# Shaping a minibinder against a DUF4878 protein

An oily leucine side chain projects from a helix of the target, a DUF4878 domain-containing protein from Desulfobulbaceae. Around it lies the site addressed here by a 63-residue, three-helix minibinder. All structures and binding effects described below are predicted by computation; none has been measured.

Target sequence: MKAARLLLPAVLAGLCLHGAATVQAVALDPGQEQFFSQFRTAISGEDARRLIDLTHPQARECTRDDEQEAYYGLIMQGLVQMLGRQQIIKEISSRKIEVQDMQQSSEAAAQASMKWPIQPEEQLIVRYEKDGAETTATLYIAREQDQWKWIHLCYQ

Starting binder sequence: MTSVERIKEFQKEAKEDPEIGEVVQEIGQKFMERGFSLERVAEALTEAADSEDPPEKAAEALR

Structure prediction before any mutation:
């Protein structure tokens, strides 16, 4: 194998991209801040209809119209368990989705007979305190006509 | 009664019965984390509501 040829590209890429390649999670942009504020409001009020409006249309298509209320009512209870019960949010950041990020998520989804209904564009990383320990939750989002929308996995 | 109607009944009961509320929350978390049909969820809620186990263990009906 020609390992010597690979060393030159890797070294140059590392040197040239150090600043860019190390940009990880960043502060939310205004649209993402609006989305997260609305998402928290929906959870705090246990408002499944508002949650539906915040969900990407292609994710909503995973359920029939006559099943949506029950479906998102169940999801709401899961979200309340994770994010709605007096959790102290320490930090919120966003990160672009990389190929390697989706590899692990897609493998886990396939094991549970689920799929991503649309490729997420970014993940919001919510760092919060639970029982004295730091915990994270990840929200996957994609735009619909310039508005950020939530994406959940869909049962196949 | 359909699976959807059964789930809605449990969601309504959860608002007035804290023990049912905890079962629904535990099953909702599992539903969100793993792929389940609404039929499987309705069956698990029925089994869990009849269980004498604590909500966390009763919710293992969804597997």
């Amino acid at each position: 194998m020609k390992a010597a040829r690979l060393l030159l590209p890797a070294v140059l890429a590392g040197l040239c991209l150090h600043g860019a390649a190390t940009v990880q999670a960043v502060a939310l942009d205004p649209g993402q801040e609006q989305f997260f504020s609305q998402f928290r409001t929906a959870i705090s009020g246990e408002d499944a209809r508002r949650l539906i409006d915040l969900t990407h249309p292609q994710a909503r298509e995973c359920t029939r119209d006559d099943e949506q209320e029950a479906y998102y009512g169940l999801i709401m209870q899961g979200l309340v368990q994770m994010l709605g019960r007096q959790q102290i949010i320490k930090e919120i950041s966003s990160r672009k989705i990389e190929v390697q990020d989706m590899q692990q998520s897609s493998e886990a989804a396939a094991q549970a007979s689920m799929k991503w209904p649309i490729q997420p564009e970014e993940q919001l990383i919510v760092r919060y305190e639970k029982d004295g320990a730091e915990t994270t939750a990840t929200l996957y989002i994609a735009r619909e006509q310039d508005q950020w929308k939530w994406i959940h996995l869909c049962y196949q | 009664m359909t699976s959807v109607e059964r789930i809605k009944e449990f969601q309504k009961e959860a608002k007035e019965d804290p023990e049912i509320g905890e079962v629904v929350q535990e099953i909702g978390q599992k539903f969100m984390e793993r792929g389940f049909s609404l039929e499987r969820v309705a069956e698990a809620l029925t089994e869990a509501a009849d269980s004498e186990d604590p909500p966390e263990k009763a919710a293992e009906a969804l597997r």

That leucine is the target's Leu74, met by Ile7, Phe31 and Val41, one from each binder helix. Target Tyr71, Ile75 and Leu79 extend the hydrophobic patch, with acidic Glu67 and Glu69 toward one end and polar Gln77 and Gln81 toward the other. Each variant is made from, and compared with, the best design so far, called the parent.

## Helices 2 and 3 at the hydrophobic patch

The first variant combines Glu26Ala, Met32Glu and Leu38Gln, and predicted binding is far weaker. No reliable pose emerges. In the parent, Glu26 hydrogen-bonds to target Gln81, Met32 covers target Ile75, Gly78, Leu79 and Met82, and Leu38 meets target Glu67 and Tyr71. Burying a carboxylate in place of methionine is probably costly, though every substitution here removes something potentially useful.

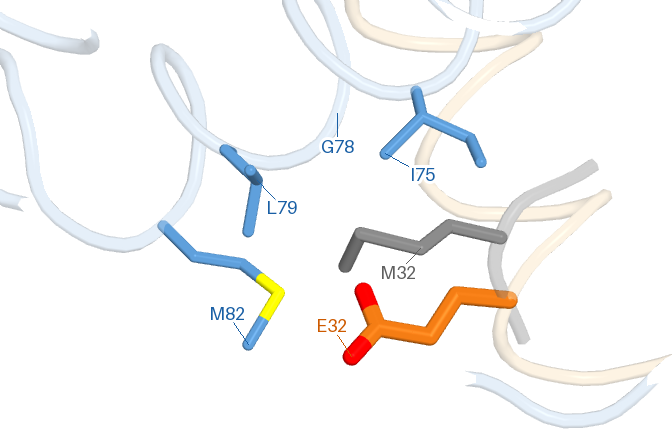
Met32Glu, overlaid on the parent's pose near target Ile75, Gly78, Leu79 and Met82, with the old side chain gray, the new one orange and target residues blue. Only one of the repeated predictions is pictured each time, with dashes for its possible hydrogen bonds; the text counts only contacts that most of the models share.

With Glu26Asn and Val41Met, predicted affinity falls sharply. Asn26 keeps the hydrogen bond to target Gln81, and Met41 reaches target Tyr71 as well as Leu74. Although other contacts also form, helix 1 loses its hold on target Glu69 and Ala70. The longer methionine may wedge that helix away.

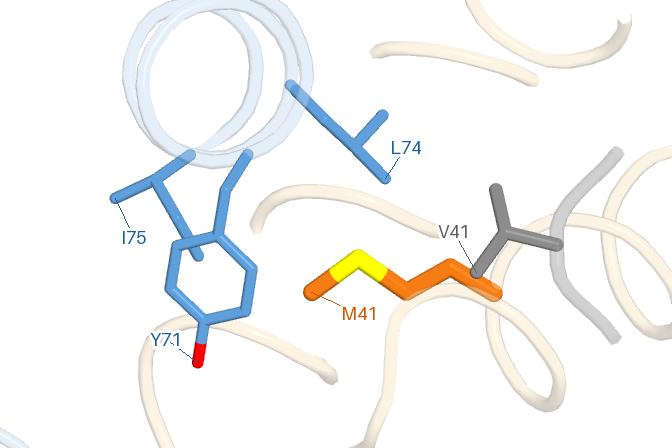
Val41Met beside target Tyr71, Leu74 and Ile75.

Met32Gln with Leu38Met is strongly disfavored by the calculation. Of methionine's target partners, Gln32 retains only Leu79, while Met38 trades target Glu67 for Ala70. Glutamine is nearly as long as methionine, but its polar amide seems a poor cover for this surface.

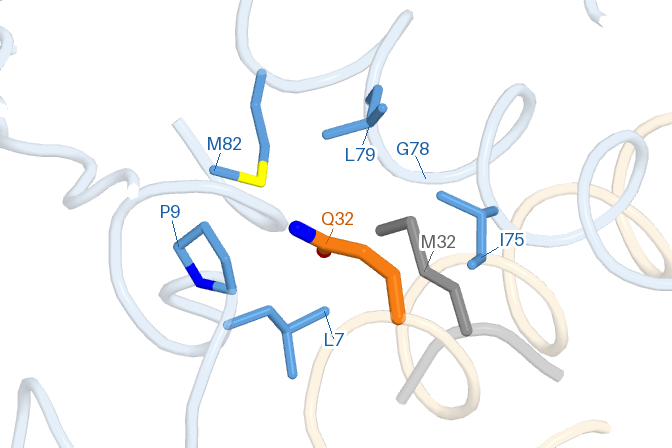
Met32Gln with target Ile75, Gly78, Leu79 and Met82.

## Helix 1 and the loop between helices 2 and 3

Lys8Leu, made alone, is predicted to improve binding. Lys8 forms a salt bridge with target Glu69; leucine gives this up, still rests against the glutamate and adds target Ala70. An exposed salt bridge competes with water and often contributes little, so nonpolar contact is plausibly worth more here. This variant becomes the parent.

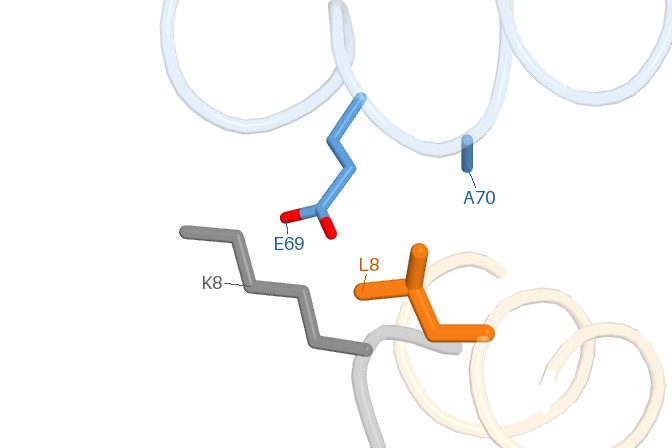
Lys8Leu beside target Glu69 and Ala70.

When Gly28Thr, Arg34Tyr and Gly35Gln are introduced together, computed binding goes down steeply. The complex cannot be modelled with confidence. In the parent, Gly28 lies close to target Leu74 and Gly78, Arg34 grazes target Ala112 and Met114, and Gly35 makes a backbone hydrogen bond with that alanine. Threonine may crowd the target helix, or the loop may need a backbone conformation that glycine adopts most easily.

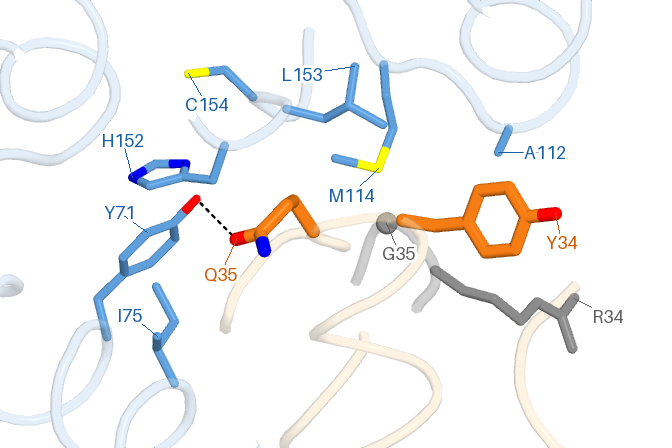
Gly35Gln and Arg34Tyr near target Tyr71, Ile75, Ala112 and Met114.

Gln11Leu, Phe36Leu and Ser37Thr together make predicted binding stronger. Leu11 gives up glutamine's hydrogen bond to the backbone of target Ala70 but stays against target Gly73, where the absent side chain leaves room for a nonpolar partner. Positions 36 and 37 keep their light and firmer contacts, respectively, with target Tyr155. Elsewhere, binder Gln25 gains target Gln81. No single substitution can claim the gain, and all three are carried forward.

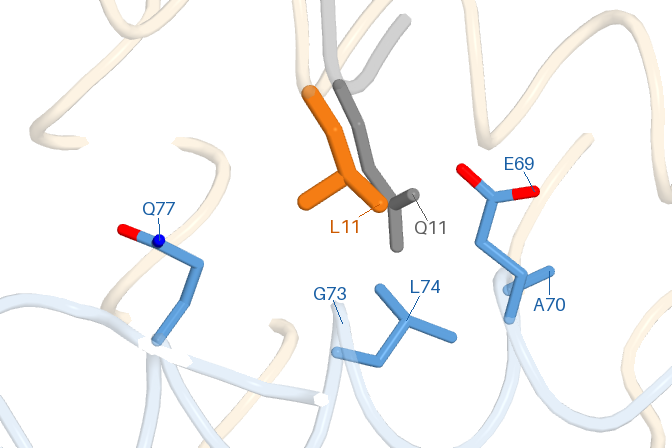
Gln11Leu near target Ala70, Gly73, Leu74 and Gln77.

The variant carrying Leu8Ile, Phe31His and Leu36Pro is predicted to impair binding severely. Ile8 keeps leucine's partners, and Pro36 loses only a glancing touch on target Tyr155. The larger change is at position 31, where phenylalanine spans target Tyr71, Leu74 and Ile75 but histidine holds only Leu74. The smaller, more polar ring is a likely cause, although proline could also distort the loop.

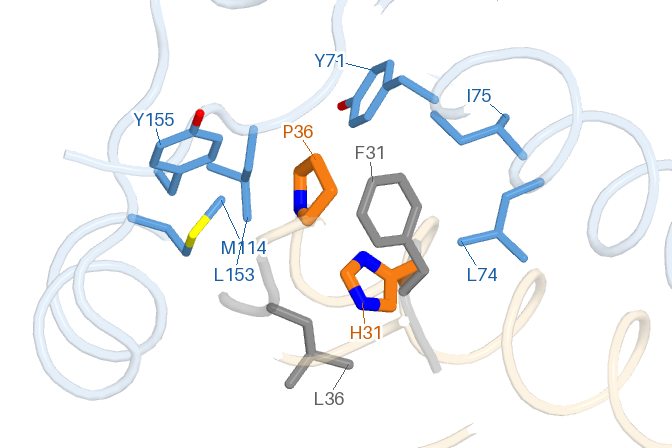
Phe31His and Leu36Pro with target Tyr71, Leu74, Ile75 and Tyr155.

## Polar and nonpolar positions across the binding face

Leu8Asn, Gln25Glu and Leu45Asp bring a large fall in predicted affinity. No dependable pose remains to inspect. Asparagine removes the nonpolar side chain facing target Glu69 and Ala70, and glutamate puts a charge where Gln25 meets target Gln77 and Gln81. Leu45 has no lasting target contact, so aspartate there may instead disturb the binder's own core.

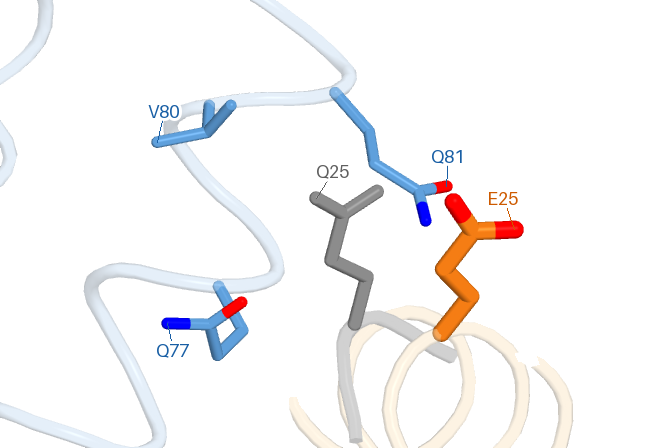
Gln25Glu near target Gln77, Val80 and Gln81.

For Met32Glu paired with Arg34Glu, computed binding again goes far down. The pose is too uncertain to interpret, but the parent's Met32 covers target Ile75, Gly78 and Leu79, whereas Arg34 only brushes target Ala112 and Met114. Every variant with a polar residue at position 32 fares badly, suggesting a need for hydrophobicity, although none changes that position alone.

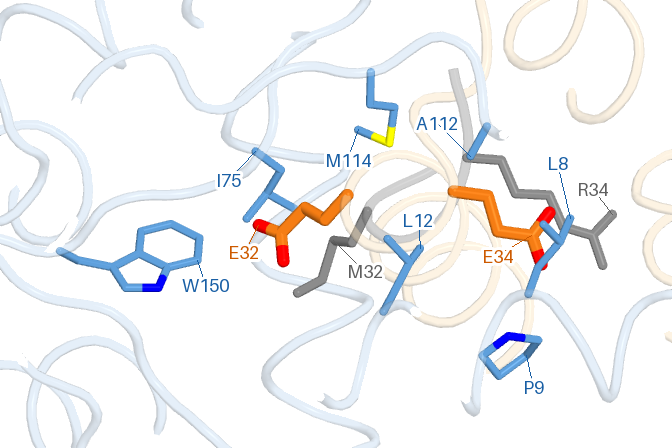
Met32Glu and Arg34Glu, overlaid on the parent's pose near target Ile75, Ala112, Met114 and Trp150.

Combining Ile7Leu, Leu8Lys and Asp50Lys makes predicted binding much weaker. The salt bridge to target Glu69 returns, but Leu7 meets only target Ala70, losing isoleucine's contact with Leu74, and the binder shifts. Position 50 stays clear of the target. Reversing the helpful Lys8Leu probably contributes, as may the different branching at position 7.

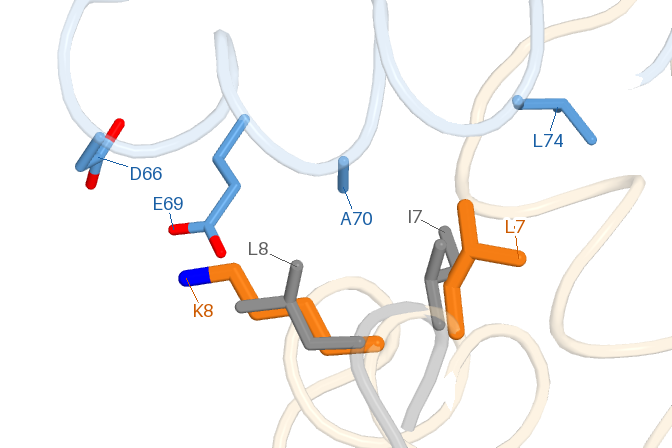
Leu8Lys and Ile7Leu beside target Asp66, Glu69, Ala70 and Leu74.

Val24Ser with Glu47Arg is favored by the calculation. Serine keeps valine's contact with target Gln77 and adds a hydrogen bond, a natural pairing of hydroxyl and amide. Binder Gln25 also gains target Val80, and Leu38 gains target Ala70. Arg47 makes no sustained contact, so serine is the more obvious explanation, though an indirect effect of the charge reversal remains possible. Both substitutions enter the parent.

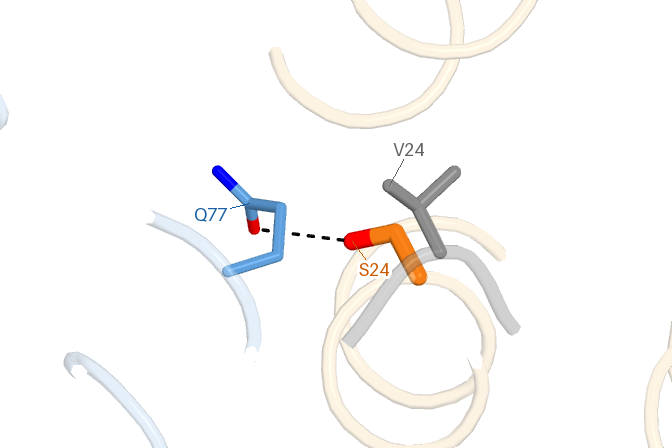
Val24Ser beside target Gln77.

## The rim of the site and its neighbors

Val4Ala leaves predicted affinity essentially unchanged. Alanine touches target Glu67 just as valine does, so the extra methyl groups appear to add little at this edge. The parent keeps its valine.

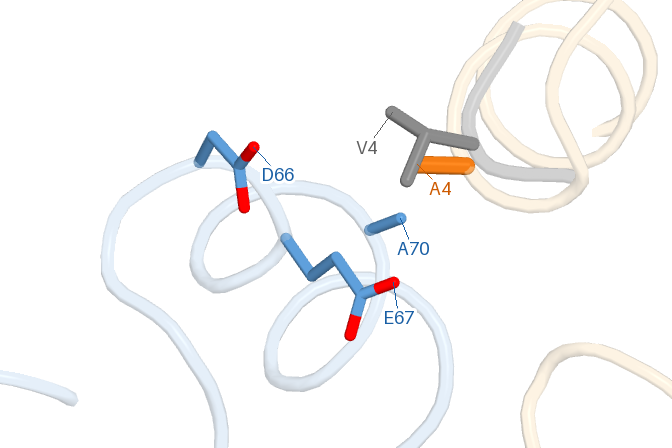
Val4Ala near target Asp66, Glu67 and Ala70.

Making Val4Ala together with Ile7Val also holds computed binding about level. Ala4 still meets target Glu67, and Val7, branched near the backbone like isoleucine, still reaches target Ala70 and Leu74. Binder Leu11 loses target Gln77 and Gln25 loses target Val80, at little apparent cost. The parent is retained.

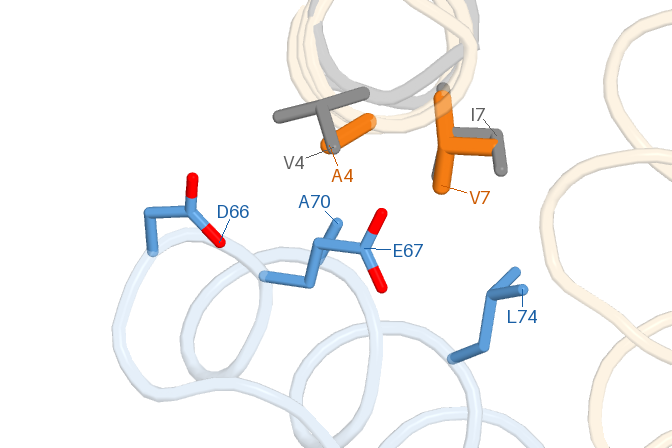
Val4Ala and Ile7Val with target Asp66, Glu67, Ala70 and Leu74.

Leu8Trp and Gly21Tyr are neither favored nor disfavored as a pair. Tryptophan keeps target Glu69 but loses Ala70. Whereas Gly21 merely skims target Gln77, tyrosine reaches target Glu46 and hydrogen-bonds to it. Binder Leu11 and Gln25 both lose target Gln77, so gains and losses may cancel. Neither substitution is kept.

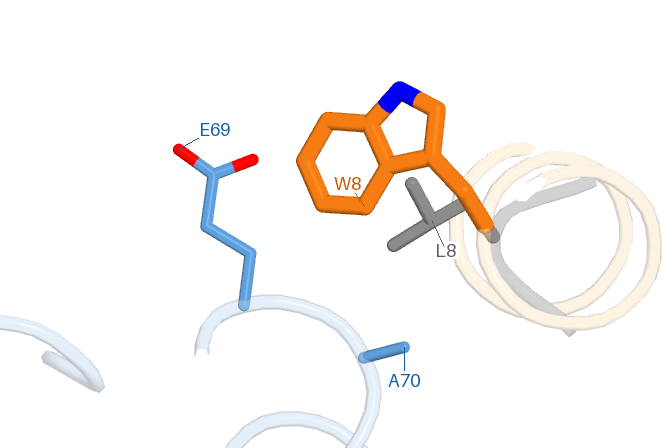
Leu8Trp beside target Glu69 and Ala70.

After Val4Tyr and Gln25Pro, predicted affinity falls a long way. The binder moves, and neither new residue holds the target: position 4 loses target Glu67, and position 25 loses target Gln77, Val80 and Gln81. Proline lacks a backbone amide hydrogen and may bend helix 2, while tyrosine may be too bulky for its place.

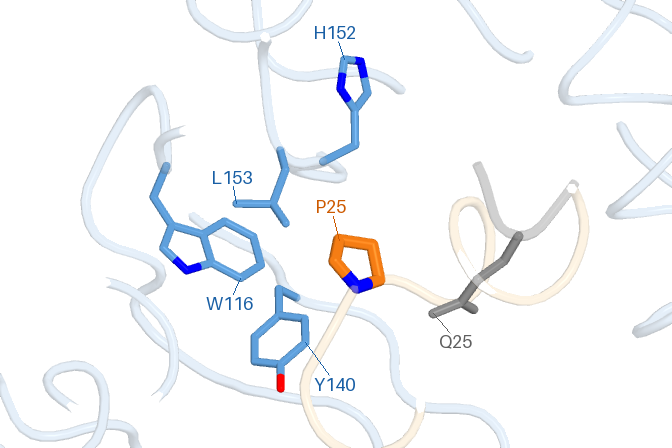
Gln25Pro, with the parent overlaid on the new pose, near target Trp116, Tyr140, His152 and Leu153.

Val4Ser, Ile7Val and Val41Ser are jointly predicted to impair binding. Ser4 only brushes the target around Glu67, Val7 loses target Leu74, and Ser41 scarcely reaches that leucine. Binder Ser24 also loses its hydrogen bond, although Glu26 gains one to target Gln81. Because Val7 is tolerated alongside Ala4, suspicion falls on the serines, especially Ser41, which leaves the target's leucine less well covered.

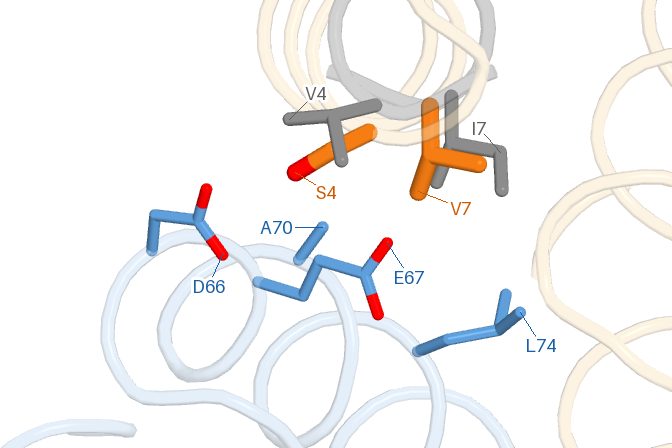
Val4Ser and Ile7Val near target Asp66, Glu67, Ala70 and Leu74.

Arg34Gln alone makes no appreciable difference to predicted binding. Both side chains only graze target Ala112 and Met114, so the positive charge appears dispensable. Arginine stays in the parent.

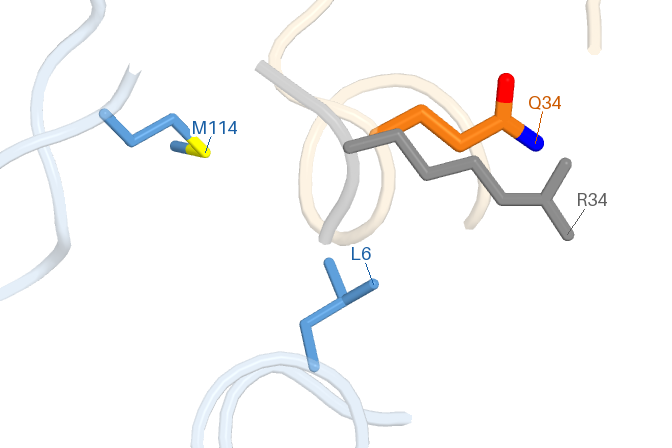
Arg34Gln near target Leu6 and Met114.

With Glu26Ala and Leu38Phe, computed binding goes down. Ala26 loses a faint contact with target Gln81. Phe38 retains leucine's partners, target Glu67, Ala70 and Tyr71, and adds Leu74, while binder Gly35 regains its backbone hydrogen bond to target Ala112. These contacts do not explain the decline.

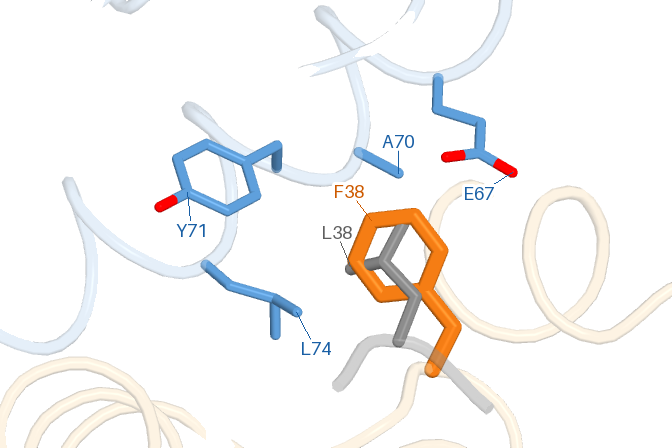
Leu38Phe among target Glu67, Ala70, Tyr71 and Leu74.

## The assembled interface

The best design carries Lys8Leu, Gln11Leu, Val24Ser, Phe36Leu, Ser37Thr and Glu47Arg. Its predicted binding is far stronger than that of the starting design, and its interface is modelled with confidence.

Final binder sequence: MTSVERILEFLKEAKEDPEIGEVSQEIGQKFMERGLTLERVAEALTRAADSEDPPEKAAEALR

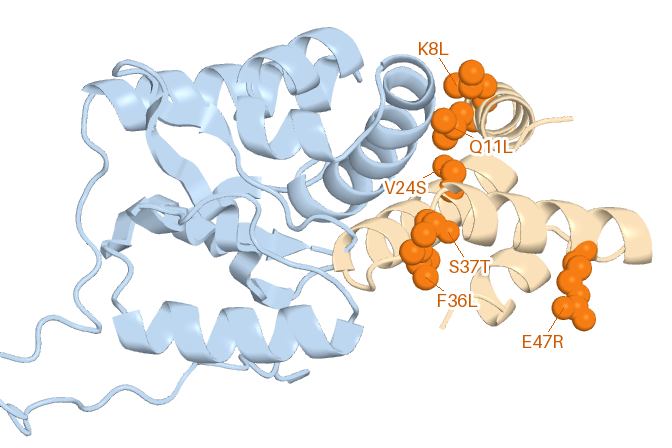
The final complex, with the target pale blue, the binder pale orange and side chains that differ from the start shown as orange spheres.

## What the target wants from a binder

The predictions favor a closely fitted hydrophobic center. Binder Phe31 spans target Tyr71, Leu74 and Ile75, while Met32 covers target Ile75, Gly78, Leu79 and Trp150. Isoleucine or valine at position 7 and valine at 41 flank the target's Leu74, and Leu38 lies against target Glu67, Ala70 and Tyr71.

On helix 1, the calculation prefers leucine at position 8 to a salt-bridging lysine, the only gain traced to a single substitution. Leu11 fits over target Gly73. Toward the polar end, the favored design offers uncharged hydrogen-bonding side chains: Ser24 for target Gln77 and Gln29 for target Gln81, with Gln25 resting against both. In the loop, Thr37 meets target Tyr155. Position 4 accepts alanine and position 34 accepts glutamine without predicted gain.

The predictions argue against polar or charged residues at binder positions 31, 32, 41 and 45, proline within helix 2, replacement of the glycines at 28 and 35, and extra bulk at 38 or 41. These cautions come from combined substitutions, so each is an inference. Additional contacts alone do not assure stronger predicted binding; the favored designs keep the patch around the target's Leu74 covered while refining the positions around it.